Researcher: The target is the phosphohistidine phosphatase SixA from Ahrensia sp. R2A130.

Target sequence: MTMKTLFILRHAKSSWAQPGVADIERPLNGRGRKQCEMLQSWMQQQGIAPARVVASISARTRETVARIAPALGEASIDYVEAIYAGSVDTYLSEIWATKVESLLLVGHNPTCDELVRYLATPGSLEATTLAVQGYPTSALSILKFDGAWSALGRSSAELTNFVTAKSLETT

Starting minibinder: QEEDDDDDYDEDDAWDALIRARYLRENGDIEALKKLVRRYRRAFERYLDYPEFRREFGEEVEIVRKLLNQ

The predicted pose of the binder on its target:
């Protein structure tokens, strides 16, 4: 029985500088690009290299993935339209289909927030921080569990890390 | 610290929540819509009046405003 790792990342902060641009096409802003730089540096320092990435097709999620790519190494990357506006059940369907030992899912609120709250066992400092602060842009959750990907459900994984740009700025 | 998004919430939160609100409204899931509005209350209170939001999400803005008054 092998421990599996699920990474849930909300895209970095996006730009509102161009009114009239469709939401799906909104790019990252300057702060969002800095968030990605801090996150990828931290991921490399920790040795975090997910085997597979599933991401929304939006410009802001694509740019987030591209800018953390130094940490992603040889990961396979799939851009999935359903993740853009998907519910927790939609995200779970992609998670349950995973065939490797680690998955990074890059998506959107409110679904990222709802998904991690659903999956995480309660009571840890990390789960409490999420409950109080919400799921800001570029936040990364690390969830660990044993058993099949298809057995992931309510309170079935340990939230071992909840990493925010704010927390990285203070380290 | 110089980045003054001192927030529990930002405009991306409000925008993403309105995308979800549209979906919930179109599917008639009123109880889920009420929960969403309660959860993102502070983001909506802060950003709902921005012109981009009214332009893109006119009906959702009005519905969310009514629910905020519960």
């Amino acid at each position: 029985m092998t421990m599996k790792t699920l990474f849930i990342l909300r895209h970095a902060k996006s730009s509102w500088a161009q009114p009239g641009v469709a939401d799906i096409e909104r790019p990252l802003n300057g702060r969002g690009r800095k968030q990605c730089e801090m996150l990828q540096s931290w991921m490399q320092q920790q040795g975090i290299a997910p085997a597979r990435v599933v991401a929304s097709i939006s410009a802001r999620t694509r740019e987030t993935v591209a800018r953390i790519a130094p940490a992603l190494g040889e990961a396979s990357i799939d851009y999935v339209e359903a993740i853009y506006a998907g519910s927790v059940d939609t995200y779970l369907s992609e998670i349950w289909a995973t065939k490797v030992e680690s998955l990074l899912l890059v998506g959107h609120n409110p679904t990222c927030d709802e998904l991690v709250r659903y999956l995480a066992t309660p009571g840890s400092l990390e789960a409490t921080t999420l409950a109080v602060q919400g799921y800001p842009t570029s936040a990364l959750s690390i969830l660990k569990f044993d058993g099949a990907w298809s057995a992931l459900g309510r309170s079935s994984a340990e939230l071992t890390n909840f990493v925010t740009a704010k927390s990285l700025e203070t380290t | 610290q110089e980045e003054d998004d001192d927030d529990d919430y930002d405009e991306d939160d409000a925008w993403d929540a309105l995308i979800r609100a549209r979906y919930l409204r179109e599917n008639g899931d009123i109880e889920a819509l009420k929960k969403l509005v309660r959860r993102y209350r502070r983001a909506f209170e802060r950003y709902l009046d921005y012109p981009e939001f009214r332009r893109e999400f006119g009906e959702e803005v009005e519905i969310v405003r009514k629910l905020l008054n519960q």

Modeller: All structures and binding outcomes here are computed predictions, not measurements.

Researcher: What does Q1W+R20K do to the binder? Q1 has no steady contact, while R20 lies against target S87 and P110 and pairs with E114.

Modeller: Predicted affinity is lower, so the starting design remains the current lead. The variant cannot be placed reliably, leaving the cause unclear.

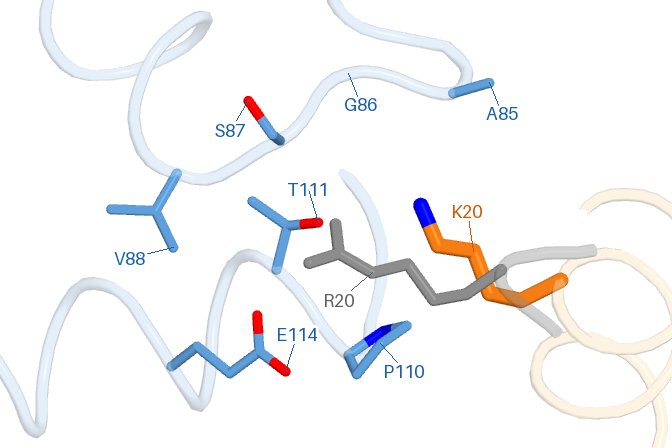
R20K near target S87, P110 and E114, with the old side chain gray, the new one orange and target residues blue. Throughout, dashed lines are the polar contacts of just the one model drawn; only those that persist from model to model count as bonds in the text.

Researcher: And E3D+D10G? E3 grazes target R31, and D10 forms a salt bridge with target K13.

Modeller: It is predicted to be tolerated, with no clear gain, and is not kept. D3 brushes target G30 and R31. Glycine gives up the bridge, which appears dispensable.

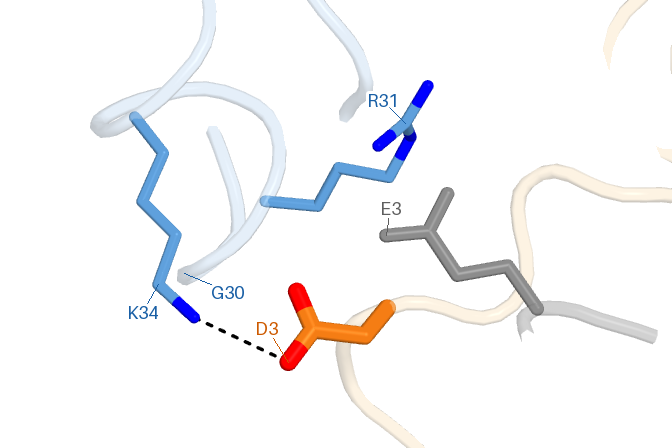
E3D near target G30, R31 and K34, with the old binder laid onto the new pose.

Researcher: How about D16W+Y40M? D16 bridges target R10 and R60 and touches N109; Y40 rests on target P110.

Modeller: This underperforms in silico, with no dependable pose. Tryptophan may fit poorly between the arginines, though Y40M could also contribute.

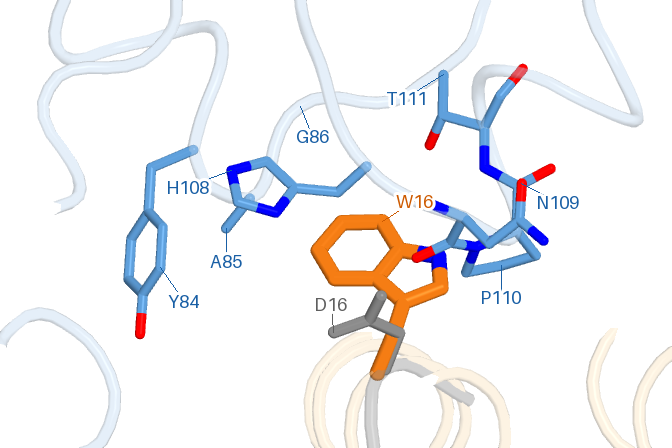
D16W near target H108, N109 and P110, with the variant laid onto the earlier design's pose.

Researcher: D16N+R39Y changes that aspartate too. R39 pairs with target D113 but sits near the like-charged R117.

Modeller: Predicted affinity is about unchanged, and the current lead stays. N16 loses the arginine bridges but hydrogen-bonds to the target's N109 backbone, while Y39 hydrogen-bonds to target D113 and R117. Gains may offset losses.

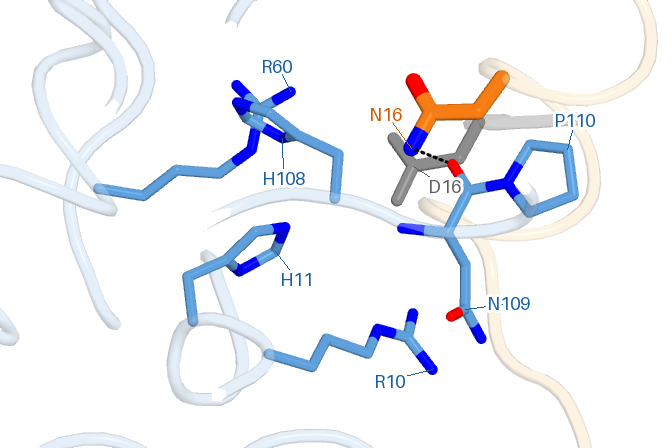
D16N among target R10, R60 and N109.

Researcher: What about D7G+W15F? D7 has no stable partner, and W15 touches and hydrogen-bonds to target D23.

Modeller: This is expected to be a much stronger binder and becomes the current lead. F15 lies against target D23 and R26, G7 skims target Q133 and P136, and binder I19 gains contact with target Y84. The smaller ring or the more flexible loop may let the first helix seat better.

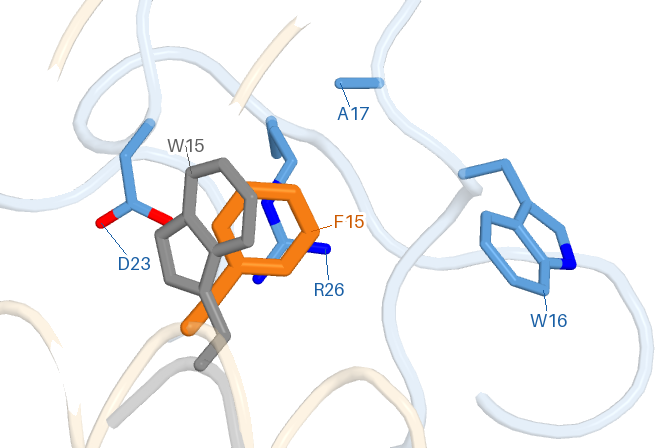
W15F beside target W16, A17, D23 and R26.

Researcher: And R20F+Y50K+E52I+E56D? R20 now contacts target P110, T111 and E114. Y50 touches target W16, E52 target A17, and E56 target A22 and D23.

Modeller: The combination is expected to hurt and is dropped. F20 covers target S87 and P110, K50 stays by W16, and I52 touches W16 and A17. The shorter D56 loses the hydrogen bond to the target's D23 backbone, one possible cost among several.

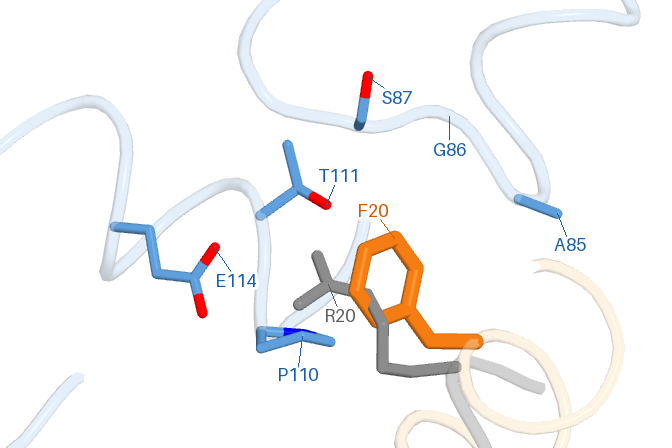
R20F near target S87, P110, T111 and E114.

Researcher: What happens with D5E+D10T+D12N+Y50K? D5 pairs with target R31, D10 with K13, and Y50 touches W16. D12 bridges target K13 and R26 and hydrogen-bonds to S14.

Modeller: Predicted affinity is far lower, and the placement is uncertain. Removing the charge from such a well-connected position as 12 is a plausible cause, but it is not tested alone.

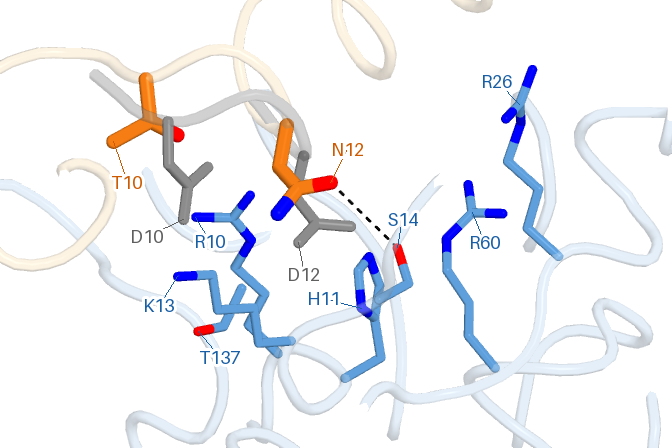
D12N and D10T near target K13, S14 and R26.

Researcher: How does D5N+D16N+R39E+E52H fare? The original residues contact target R31, R10 and R60, D113 and E114, and A17, respectively.

Modeller: It is predicted to be severely damaging and yields no trustworthy pose. D16N was tolerated alongside R39Y, so it need not be the cause. E39 might be repelled by the target's acidic D113 and E114.

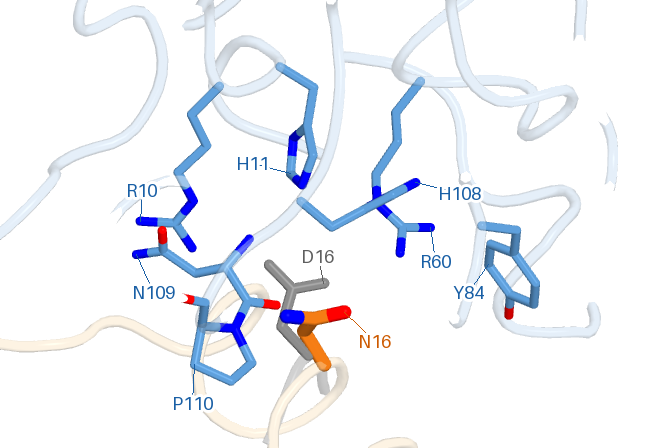
D16N near target R10, R60 and N109, with the variant laid onto the earlier design's pose.

Researcher: And E3V+D5N+D16E+R20I? E3 has no steady partner. D5 pairs with target R31, D16 with R10 and R60, and R20 with E114.

Modeller: Expect a much weaker binder. N5 loses its bridge, and I20 retains only target P110. E16 keeps its bridges and reaches target H11 and H108, but binder F15, Y47 and E56 lose contacts. The longer acid may shift the binder, though the other mutations confound this.

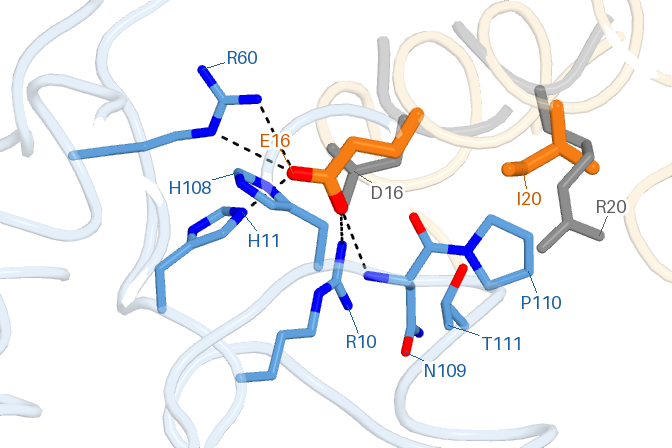
D16E and R20I near target R10, R60, H108 and P110.

Researcher: What of Q1D+I19V+R20F+Y23F? Q1 and Y23 lack steady contacts, I19 touches target Y84 and A85, and R20 contacts target P110, T111 and E114.

Modeller: It outperforms in silico and is the new current lead. V19 keeps its partners, F20 lies over target S87 and P110, and F23 also reaches S87. This patch seems to suit nonpolar rings, although R20F also appeared in a losing variant, so context matters.

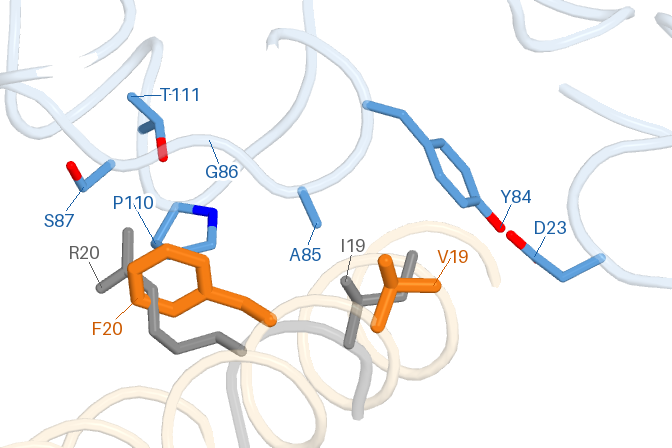
R20F and I19V near target Y84, A85, S87 and P110.

Researcher: And A14V+Y50K? A14 has no lasting target contact, and Y50 sits against target W16.

Modeller: The pair is expected to hurt. K50 still touches target W16 and V14 finds no partner, while binder F15 and E52 lose target A17. Every variant carrying Y50K has lost ground, suggesting that the tryptophan prefers an aromatic neighbour.

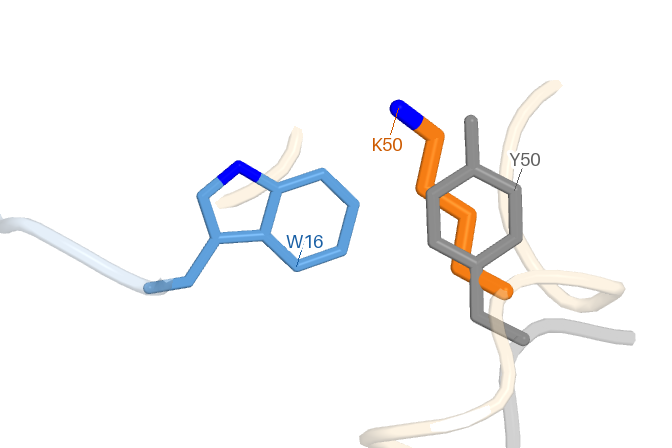
Y50K beside target W16.

Researcher: What does D8L+D10G do? D8 has no consistent partner, and D10 pairs with target K13.

Modeller: It is predicted to be advantageous and becomes the current lead. L8 settles against target G134, while G10 makes no steady contact. D10G was part of a neutral variant earlier, so the leucine's new nonpolar contact is the likelier contributor.

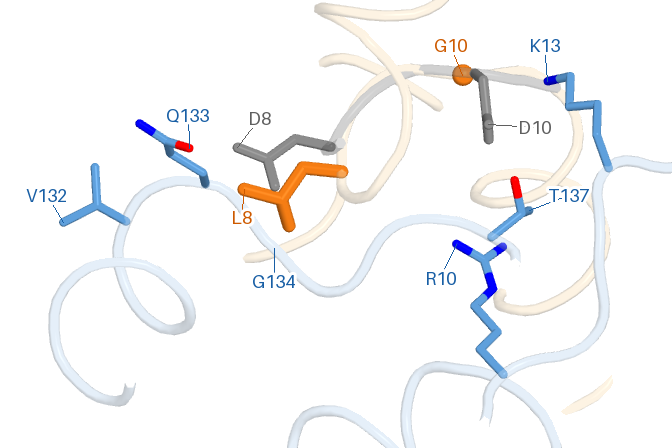
D10G and D8L near target K13, Q133 and G134.

Researcher: How about E3A+E11Y+D12E+E56L? E3 pairs with target R31, E11 with K13, and D12 with K13 and R26. E56 holds target A22 and D23.

Modeller: Predicted affinity falls sharply. Y11 contacts target W16 and A17, and E12 keeps R26, but neither bridges K13. A3 and L56 scarcely reach the target. Losing so much charge pairing probably contributes.

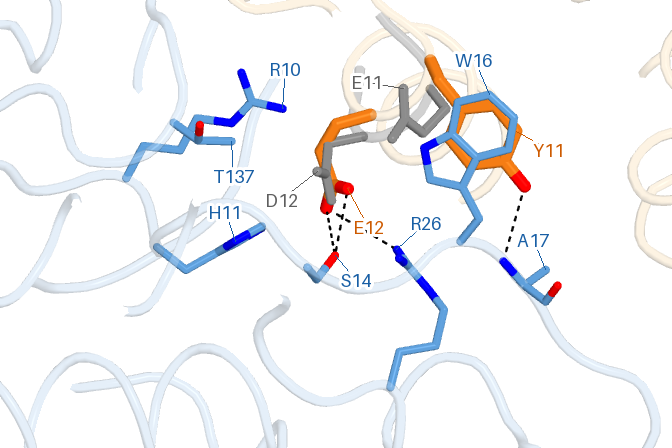
D12E and E11Y near target S14, W16, A17 and R26.

Researcher: And D13L+L36V? D13 forms a salt bridge with target R10, and L36 rests on target P110.

Modeller: This underperforms badly in silico. L13 gives up the bridge and touches target N109, which binder D16 no longer contacts. V36 only grazes the proline. Lost charge and shorter reach could both matter.

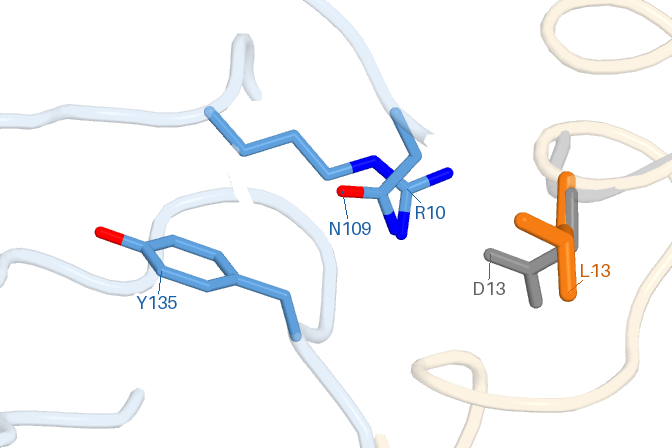
D13L near target R10, N109 and Y135.

Researcher: What about D16V+R39Y? D16 bridges target R10 and R60 and hydrogen-bonds to H11 and N109. R39 pairs with target D113.

Modeller: It is expected to be a far weaker binder, with no reliable pose. R39Y was tolerated with D16N on an earlier design, which points tentatively to valine, whose side chain can form neither salt bridges nor hydrogen bonds.

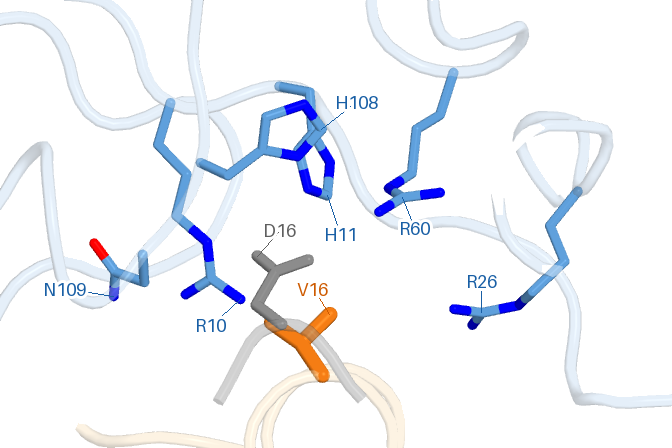
D16V among target R10, H11, R60 and N109.

Researcher: And G7A+L8R+R55Y+F57Y? G7 makes a backbone hydrogen bond with target Y135, and R55 bonds to the target's Q18 backbone. L8 touches target G134, and F57 target D23.

Modeller: It is predicted to be damaging. A7 and Y55 trade those hydrogen bonds for packing, and Y57 only skims target D23 and Y84. R8 bonds to the target's V132 backbone but approaches the positive R117. Any of these could cost affinity in the model.

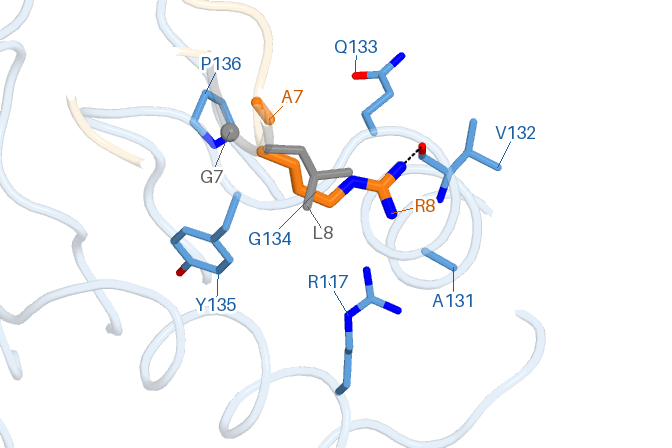
G7A and L8R near target R117, V132, G134 and Y135.

Researcher: Which design comes out best overall?

Modeller: The current lead, carrying Q1D+D7G+D8L+D10G+W15F+I19V+R20F+Y23F. Its predicted affinity is far higher than the start's, and its interface is modelled with confidence.

Final sequence: DEEDDDGLYGEDDAFDALVFARFLRENGDIEALKKLVRRYRRAFERYLDYPEFRREFGEEVEIVRKLLNQ

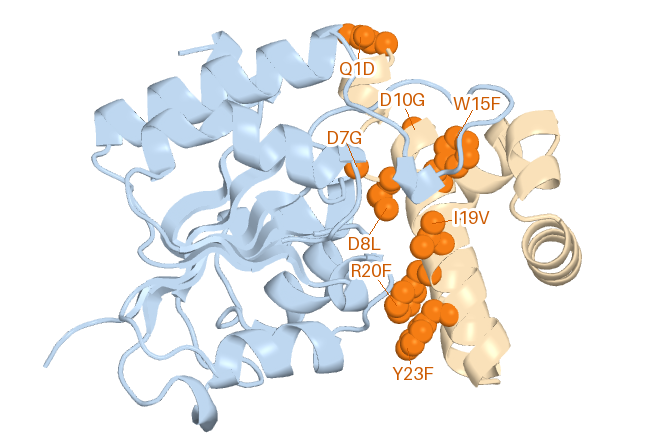
The final complex, with the target pale blue, the binder pale orange and side chains that differ from the start as orange spheres.

Researcher: What does this target want from a binder?

Modeller: The predictions favor acids facing its basic pocket: binder E11 and D12 toward target K13, D12 also toward R26, and D13 and D16 toward R10, with D16 reaching R60. Around these, they favor nonpolar packing: binder F15 by target A17 and R26, V19 by Y84 and A85, F20 and L36 on P110, and Y50 against W16. At the edges, binder G7 and L8 suit the target's G134–Y135 loop, and E56 holds the target's D23 backbone.

They disfavor lengthening the aspartates at binder positions 12 and 16, hydrophobic residues at 13 or 16, an acid at 39 and lysine at 50. Every variant combines mutations, so each single-position preference remains an inference.